# Designing an antibody Fv against a bacterial DUF433 domain-containing protein

The target is a bacterial DUF433 domain-containing protein: MFQPTQYNLIQKTPGVCGGNARIRDTRIPVWTLVSFRQQGVSEQELLENYPGLNQQDLTAAWSYYAQHSAEIDQIIADDN

The starting Fv, with its heavy and light chains each numbered sequentially: VH: QVQLQQPGAELVKPGASVKLSCKASGYTFSSAYMHWVKQRPGHGLEWIGEIFPSNGGTNYNEKIQKKATLTADKSSSTAFMQLSSLTSEDSAVYYCARDTGSPYFDVWGAGTTVTVSS VL: DILLTQSPAILSVSPGERVSFSCRASQSIEKQLHWYQQRTNGSPRLLIKYADKLESGIPSRFSGSGSGTDFTLSINSVESEDIANYYCQQGKSLPLTFGSGTKLEIK

Predicted starting complex, target first:
């Protein structure tokens, strides 16, 4: 069933976060959250460091990564 | 441990330029905005601008005379602010500060004191 | 631009007293108000984020409250190490702005 309140939890905006996918209207890129997770940072620690985020936001970030891994992996690789 | 390292002092002549550095360590440099904040004695804290190191995108405080050019070098994890056409009003402490997307500044450098010789 | 007005300019108190710092925004910034401490010769240090969330490593005697345009930072029992300037900062819109600060002194 399609949810009528499908939030725009992930968006790309030219000039914000370098145009990278970000959480809602925040300035927190999905690739940053993915990179922290890959370094072993827990979800609880992420929420403490990003008090403007909630669990739904993290879930959206992971779902986005699962569907766009090549995009996100490339950004992380280019940054390293 | 997240750290932002800044040189302690710069002495410059009026009309010259100076390039201030802010070397980041302990986090993924491109994951956060880097901001620059000016503090003159008696004038509090004044936001200069920000850079997103992933692509070098910048925003500046348009309410003050634009003197700053912000750049970042991802390979050295270093943010830079070049101040040009210096006058005595540019004598101040200049901080770099990390913003992880909120924006608020959770880590600050120790500041660079710029003295423009009169 | 969003103007932040801090009052008073100076707070003088005795050790152990409760003190409150006021920050008023010229328009609603929801809870996007953050507080910093700056000791003499030090850099600013984040105390409170999002109006009321204590930053990790900050003593629990510090707290924040408010939303919209009226914000308060409180210290429930002042210690000598709390002598400093306190600044509020809004994160709602660019340009980012700071209040002019409140200096905390011991009588």
């Amino acid at each position: 069933m399609f949810q009528p309140t499908q939030y725009n939890l992930i968006q790309k905006t030219p000039g914000v976060c370098g145009g990278n996918a970000r959480i809602r209207d925040t300035r927190i890129p999905v690739w940053t959250l993915v990179s922290f997770r890959q370094q072993g940072v827990s979800e609880q620690e992420l929420l403490e460091n990003y008090p403007g985020l909630n669990q739904q936001d993290l879930t959206a970030a992971w779902s986005y990564y699962a569907q766009h891994s090549a995009e996100i992996d490339q950004i992380i690789a280019d940054d390293n | 441990q997240v750290q932002l390292q800044q040189p302690g002092a710069e002495l410059v002549k009026p009309g010259a330029s100076v390039k201030l550095s802010c070397k980041a360590s302990g986090y993924t440099f491109s994951s956060a905005y880097m901001h620059w904040v000016k503090q003159r004695p008696g004038h509090g804290l004044e936001w200069i601008g920000e850079i997103f190191p992933s692509n070098g995108g910048t925003n500046y405080n348009e309410k003050i005379q634009k003197k700053a050019t912000l750049t970042a070098d991802k390979s050295s994890s270093t943010a830079f602010m070049q101040l040009s056409s210096l006058t005595s009003e540019d004598s101040a402490v200049y901080y770099c500060a990390r913003d992880t997307g909120s924006p608020y500044f959770d880590v600050w450098g120790a500041g660079t004191t710029v003295t423009v010789s009169s | 631009d969003i103007l932040l007005t801090q009052s008073p300019a100076i707070l003088s108190v005795s050790p152990g007293e409760r003190v409150s710092f006021s920050c008023r925004a010229s328009q609603s910034i929801e809870k996007q108000l953050h507080w910093y401490q700056q000791r003499t010769n030090g850099s600013p240090r984040l105390l409170i984020k999002y109006a009321d969330k204590l930053e990790s490593g900050i003593p629990s005697r510090f707290s924040g409250s408010g939303s919209g345009t009226d914000f308060t930072l409180s210290i429930n029992s002042v210690e000598s190490e709390d002598i400093a300037n306190y600044y509020c900062q809004q994160g709602k819109s660019l340009p980012l702005t700071f209040g002019s600060g409140t200096k905390l002194e011991i009588k």

All structures and binding effects here are model predictions, and experiments might show something different.

## 1. What do heavy Phe52 to Arg and light Tyr50 to Phe do?

The starting design is our first reference. Its heavy Phe52, in CDR-H2, rests against target Cys17, Gly18 and Pro29, while light Tyr50, in CDR-L2, lies on target Pro51 and Gly52.

The pair is predicted to be tolerated, ranking about the same, and the reference stays. Heavy Arg52 keeps Pro29 and hydrogen-bonds to target Thr32, but light Phe50 has no lasting contact. The binder shifts, gaining contacts with target Phe36 and Tyr50 while losing hydrogen bonds to Asp79 and Cys17. These changes may roughly cancel.

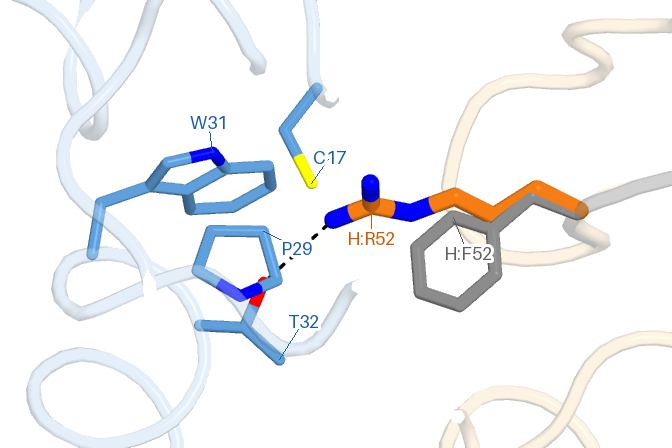
Heavy Phe52 to Arg near target Cys17, Pro29, Trp31 and Thr32, with the old binder overlaid on the new pose, the old side chain gray, the new one orange and target residues blue. Only one of the repeated predictions is pictured each time, with dashes for its possible hydrogen bonds; a bond that most other predictions lack is treated as absent in the text.

## 2. How do heavy Ser102 to Glu and light Gln32 to Lys fare?

Neither heavy Ser102, in CDR-H3, nor light Gln32, in CDR-L1, holds a steady contact with the target.

The modelled interaction gets stronger, and both mutations enter the reference. Heavy Glu102 lies against target Ile28, Tyr50 and Pro51 and hydrogen-bonds to the Gly52 backbone. Light Lys32 forms a salt bridge with target Asp25. Putting idle positions to work seems to outweigh heavy Phe52 losing touch with target Pro29, though the credit cannot be divided between the mutations.

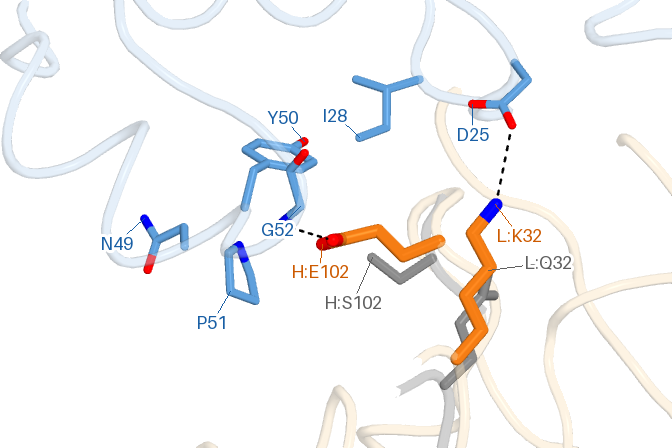
Heavy Ser102 to Glu and light Gln32 to Lys, with target Asp25, Ile28, Tyr50, Pro51 and Gly52.

## 3. What follows from heavy Phe52 to Tyr?

Heavy Phe52 now contacts target Cys17 and Gly18. The mutation adds only a hydroxyl to its ring.

The result is a large predicted gain, and Tyr52 is carried forward. The ring keeps its place on the target loop and gains a hydrogen bond to target Trp31. The likely benefit is a new polar anchor that costs none of the existing packing.

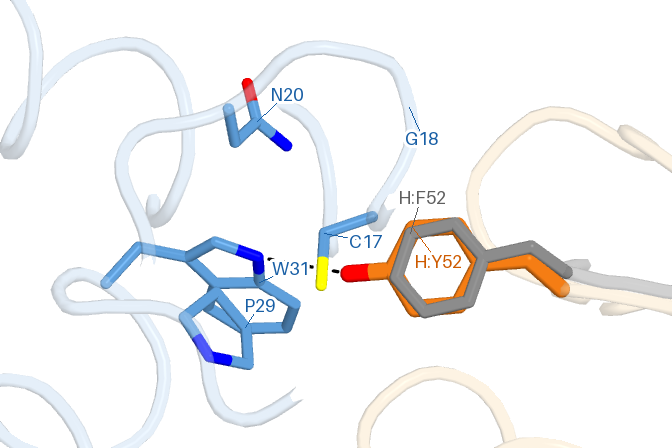
Heavy Phe52 to Tyr, with target Cys17, Gly18, Pro29 and Trp31.

## 4. What happens with heavy Tyr33 to Lys?

Heavy Tyr33, in CDR-H1, hydrogen-bonds to the backbone of target Cys17 and leans against target Arg27.

This design ranks far worse and is dropped. It yields no reliable binding pose, so there are no new contacts to interpret. Removing the ring and bringing a positive charge toward Arg27 could both contribute.

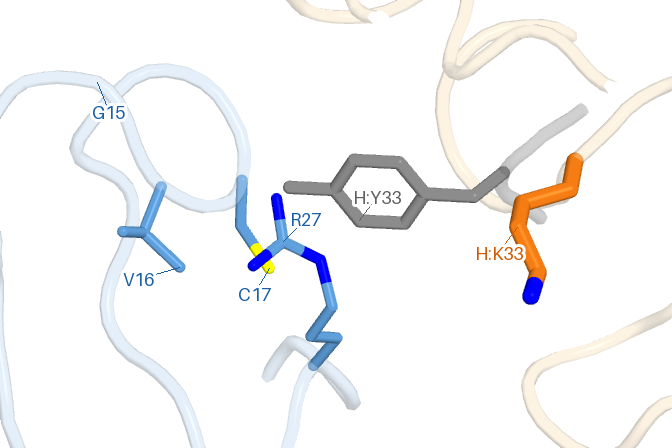
Heavy Tyr33 to Lys, with target Val16, Cys17 and Arg27.

## 5. How do heavy Thr28 to Leu and Glu102 to Leu compare with the reference?

Heavy Thr28, in CDR-H1, only grazes target Asp79. Heavy Glu102 sits against target Tyr50 and Pro51 and bonds to the Gly52 backbone.

The modelled interaction gets weaker, so neither leucine is kept. Leu28 reaches target Trp31, and Leu102 touches target Thr26, Ile28, Tyr50 and Gly52. However, leucine's side chain cannot make the hydrogen bond, and light Tyr50 also leaves target Pro51. The added hydrophobic contact apparently fails to repay those losses, although either mutation could be responsible.

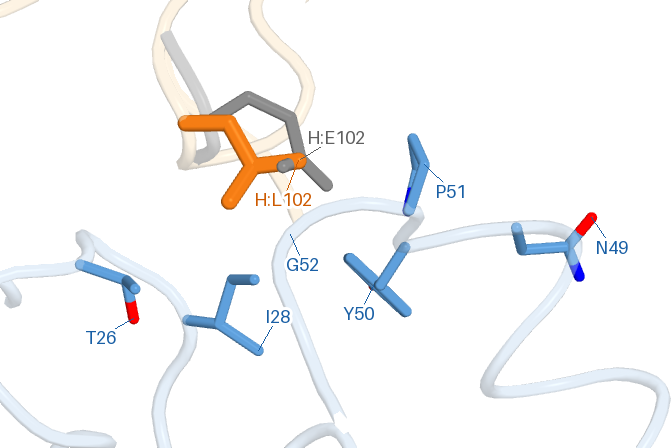
Heavy Glu102 to Leu, with target Thr26, Ile28, Tyr50, Pro51 and Gly52.

## 6. What comes of heavy Tyr33 to Glu and Asn59 to Gln?

Heavy Tyr33 spans target Cys17 and Arg27, while heavy Asn59, in CDR-H2, just brushes target Gly15.

Together the mutations are predicted to be very damaging, and the reference stands. Yet Glu33 retains the Cys17 hydrogen bond and the Arg27 contact, and Gln59 bonds to the target Pro14 backbone and touches Gly15 and Val16. Heavy Tyr104 does lose target Pro51, but the contacts hardly explain so large a drop. Perhaps a flexible acid is a poor substitute for a rigid ring.

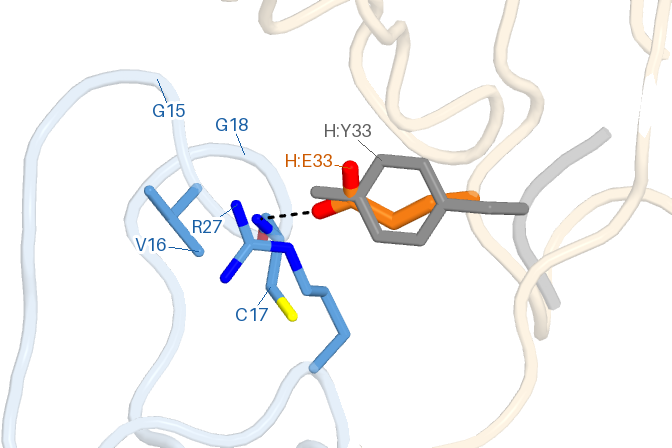
Heavy Tyr33 to Glu, with target Gly15, Val16, Cys17 and Arg27.

## 7. Where do heavy Ser30 to Lys and light Lys32 to His lead?

Heavy Ser30, in CDR-H1, hydrogen-bonds to target Asp79, and light Lys32 pairs with target Asp25.

A large predicted loss follows, and both mutations are discarded. Heavy Lys30 trades Asp79 for contact with target Trp31 and hydrogen bonds to the Ile75 and Asp78 backbone. Light His32, shorter and mostly uncharged, finds no steady partner. Giving up the links to both target aspartates is a plausible cause, but this step cannot separate them.

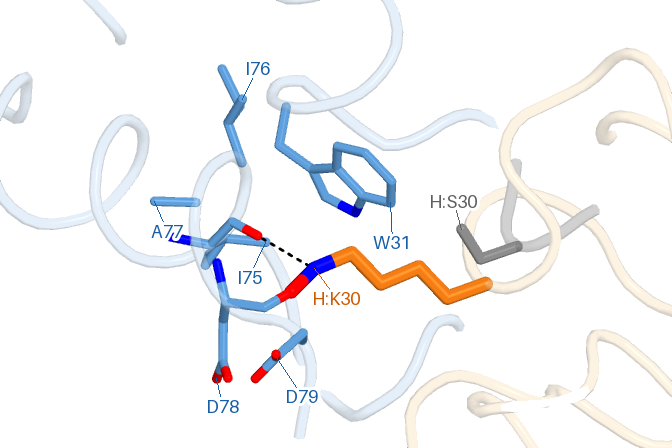
Heavy Ser30 to Lys, with target Trp31, Ile75, Asp78 and Asp79.

## 8. What is the effect of light Leu94 to Arg?

Light Leu94, in CDR-L3, makes only glancing contact with target Arg27.

The variant ranks worse, so leucine stays. Light Arg94 does lie against Arg27, but that puts positive charges close together. Their repulsion probably costs more than the closer contact earns.

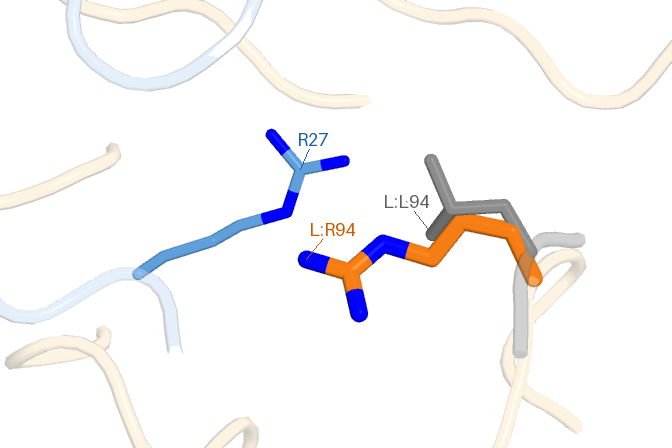
Light Leu94 to Arg, with target Arg27.

## 9. What about heavy Tyr52 to Arg?

Heavy Tyr52 covers target Cys17 and Gly18 and hydrogen-bonds to target Trp31.

The modelled interaction gets much weaker, and tyrosine is retained. As in step 1, Arg52 turns to target Pro29 and Thr32, and heavy Tyr33 loses its bond to Cys17. Heavy Glu102 also lets go of target Pro51 and Gly52. Arginine was tolerated in that earlier pair, but here it probably has more to undo, since it displaces the better-ranked tyrosine and disturbs contacts gained since then.

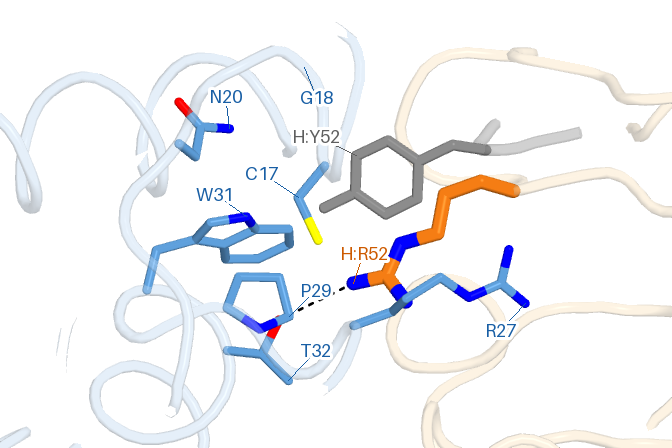
Heavy Tyr52 to Arg, with target Cys17, Gly18, Pro29, Trp31 and Thr32.

## 10. What do heavy Ser31 to Val and Ser54 to His bring?

Heavy Ser31, in CDR-H1, scarcely reaches target Thr32 and Phe36. Heavy Ser54, in CDR-H2, has similarly faint contact with target Trp31.

The pair is predicted to be advantageous and becomes part of the reference. Val31 nestles against target Trp31, Thr32 and Phe36, a largely hydrophobic helical surface. His54 meets Trp31 and Asp79, hydrogen-bonding to the latter. Both seem to fill space the serines left open, though neither is tested alone.

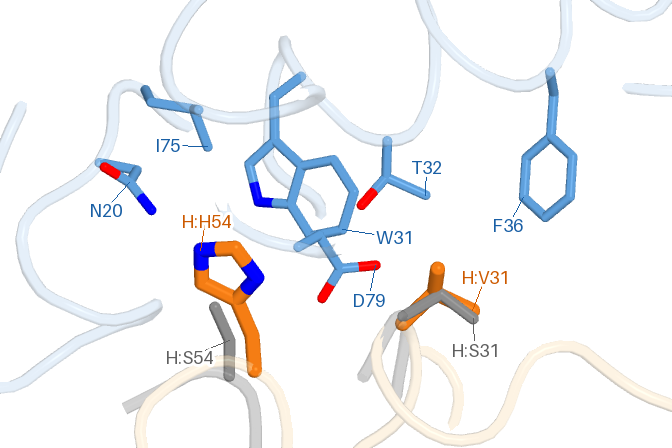
Heavy Ser31 to Val and Ser54 to His, with target Trp31, Thr32, Phe36 and Asp79.

## 11. How does heavy Tyr33 to Leu turn out?

Heavy Tyr33 still bonds to the target Cys17 backbone and rests on target Arg27.

The mutation brings a predicted loss and is set aside. Leu33 keeps the Arg27 contact but has no hydroxyl for Cys17. Despite some new packing elsewhere, heavy Asp99 loses a salt bridge to Arg27 and heavy Val31 leaves target Trp31. Taken with the lysine and glutamate results, this suggests the site prefers a ring and a hydrogen-bonding tip together.

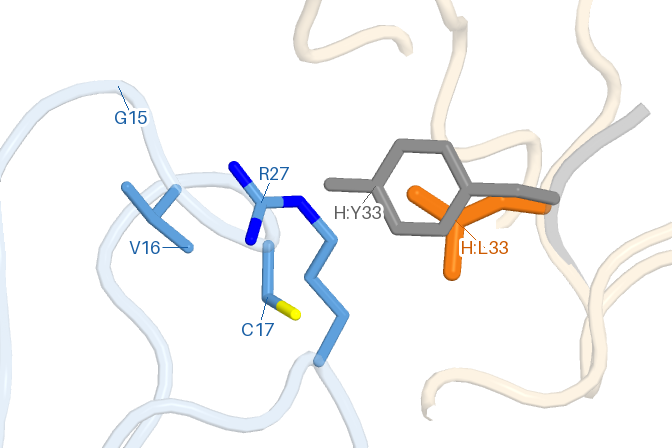
Heavy Tyr33 to Leu, with target Val16, Cys17 and Arg27.

## 12. What changes with heavy Asp99 to Pro and light Leu94 to Tyr?

Heavy Asp99, in CDR-H3, forms a salt bridge with target Arg27, which light Leu94 hardly reaches.

This combination ranks far worse, leaving the reference unchanged. Light Tyr94 lies against Arg27 and hydrogen-bonds to it, but heavy Pro99 has no stable target contact. Heavy Thr100 and Glu102 both lose target Tyr50, and Glu102 gives up its Gly52 bond and ends up near the like-charged target Asp25. Proline may reshape the loop as well as remove the salt bridge, though the tyrosine's own effect is unknown.

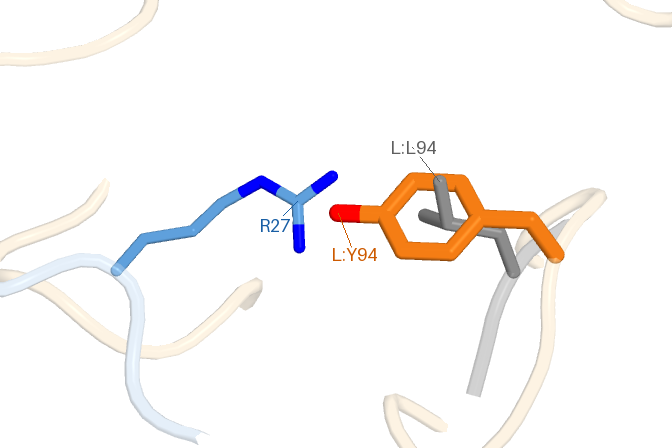
Light Leu94 to Tyr, with target Arg27.

## 13. How do heavy Tyr52 to Glu and Pro103 to Arg play out?

Heavy Tyr52 links target Cys17, Gly18 and Trp31. Heavy Pro103, in CDR-H3, sits at the edge of contact with target Arg27.

The predicted loss is large, and neither mutation is adopted. Glu52 retains only Cys17, while Arg103 presses its positive charge close to Arg27. Heavy Tyr33 loses its Cys17 bond, and heavy Thr100 loses target Tyr50. Both the missing ring and the charge repulsion are plausible causes, in line with steps 9 and 8.

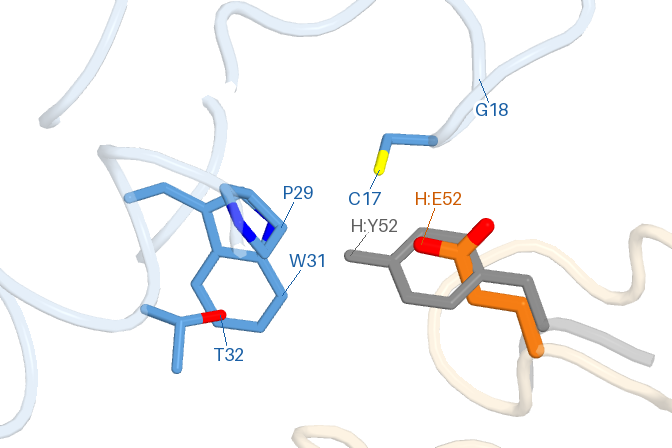
Heavy Tyr52 to Glu, with target Cys17, Gly18, Pro29 and Trp31.

## 14. What does heavy Ser30 to Asp do?

The hydroxyl of heavy Ser30 hydrogen-bonds to target Asp79.

The modelled interaction becomes much weaker, so serine remains. Heavy Asp30 still touches Asp79, but now acid faces acid. Heavy His54 loses its hydrogen bond to Asp79, and heavy Lys74, in the framework, loses its salt bridge to it. Repulsion at a single position appears to unsettle the whole group around this aspartate.

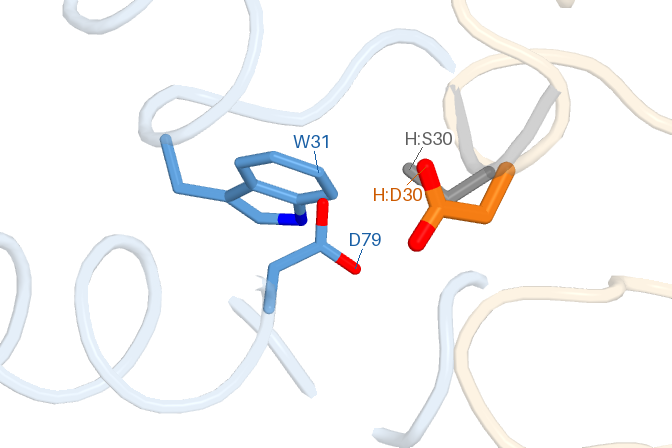
Heavy Ser30 to Asp, with target Trp31 and Asp79.

## 15. What results from heavy Tyr104 to Phe?

Heavy Tyr104, in CDR-H3, lies against target Pro51.

The design ranks better and becomes the reference. Phe104 keeps the Pro51 contact, and heavy His54 now also reaches target Ile75. The contacts give no clear explanation. Unlike the hydroxyl of heavy Tyr52, this one has no hydrogen bond to the target, so removing it may spare the cost of burying a polar group.

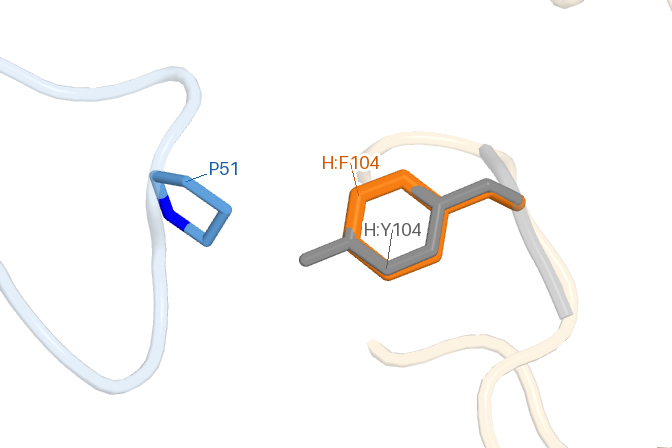
Heavy Tyr104 to Phe, with target Pro51.

## What does this target want from a binder?

The best design overall is the one from step 15: VH: QVQLQQPGAELVKPGASVKLSCKASGYTFSVAYMHWVKQRPGHGLEWIGEIYPHNGGTNYNEKIQKKATLTADKSSSTAFMQLSSLTSEDSAVYYCARDTGEPFFDVWGAGTTVTVSS VL: DILLTQSPAILSVSPGERVSFSCRASQSIEKKLHWYQQRTNGSPRLLIKYADKLESGIPSRFSGSGSGTDFTLSINSVESEDIANYYCQQGKSLPLTFGSGTKLEIK

It carries heavy Ser31 to Val, Phe52 to Tyr, Ser54 to His, Ser102 to Glu and Tyr104 to Phe, plus light Gln32 to Lys. It ranks far better than the start, and its interface is predicted with confidence.

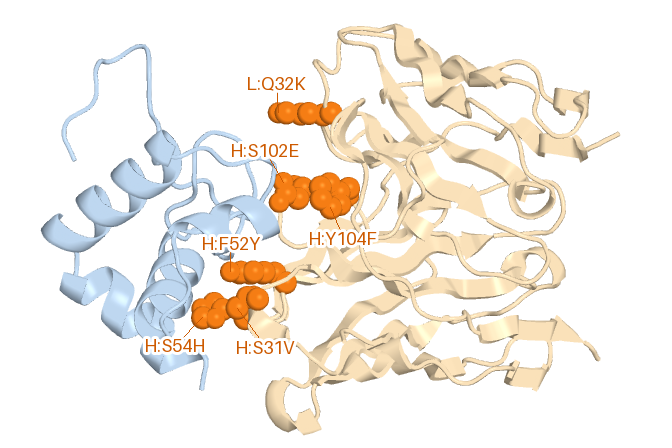
The whole final complex, with the target pale blue, the binder pale orange and side chains that differ from the start as orange spheres.

Around target Cys17, the predictions favor tyrosines at heavy 33 and 52, each combining ring packing with a hydrogen bond. Target Arg27 is served by acids at heavy 50 and 99 and a backbone hydrogen bond from heavy Gly101, while target Asp25 pairs with a lysine at light 32.

On the helical side, they favor a compact hydrophobic residue at heavy 31 against target Trp31, Thr32 and Phe36, with heavy Ser30, His54 and Lys74 donating hydrogen bonds or positive charge to target Asp79. The target loop from Tyr50 to Gly52 suits rings at heavy 104 and light 50, along with a glutamate at heavy 102 that can bond to its backbone.

The predictions disfavor positive charge beside target Arg27, negative charge beside target Asp79, and replacing heavy Tyr33 or Tyr52 with a non-aromatic residue. Proline at heavy 99 is also suspect, though it is seen only in a pair. Across these steps, new contacts tend to help when the existing hydrogen bonds and salt bridges survive.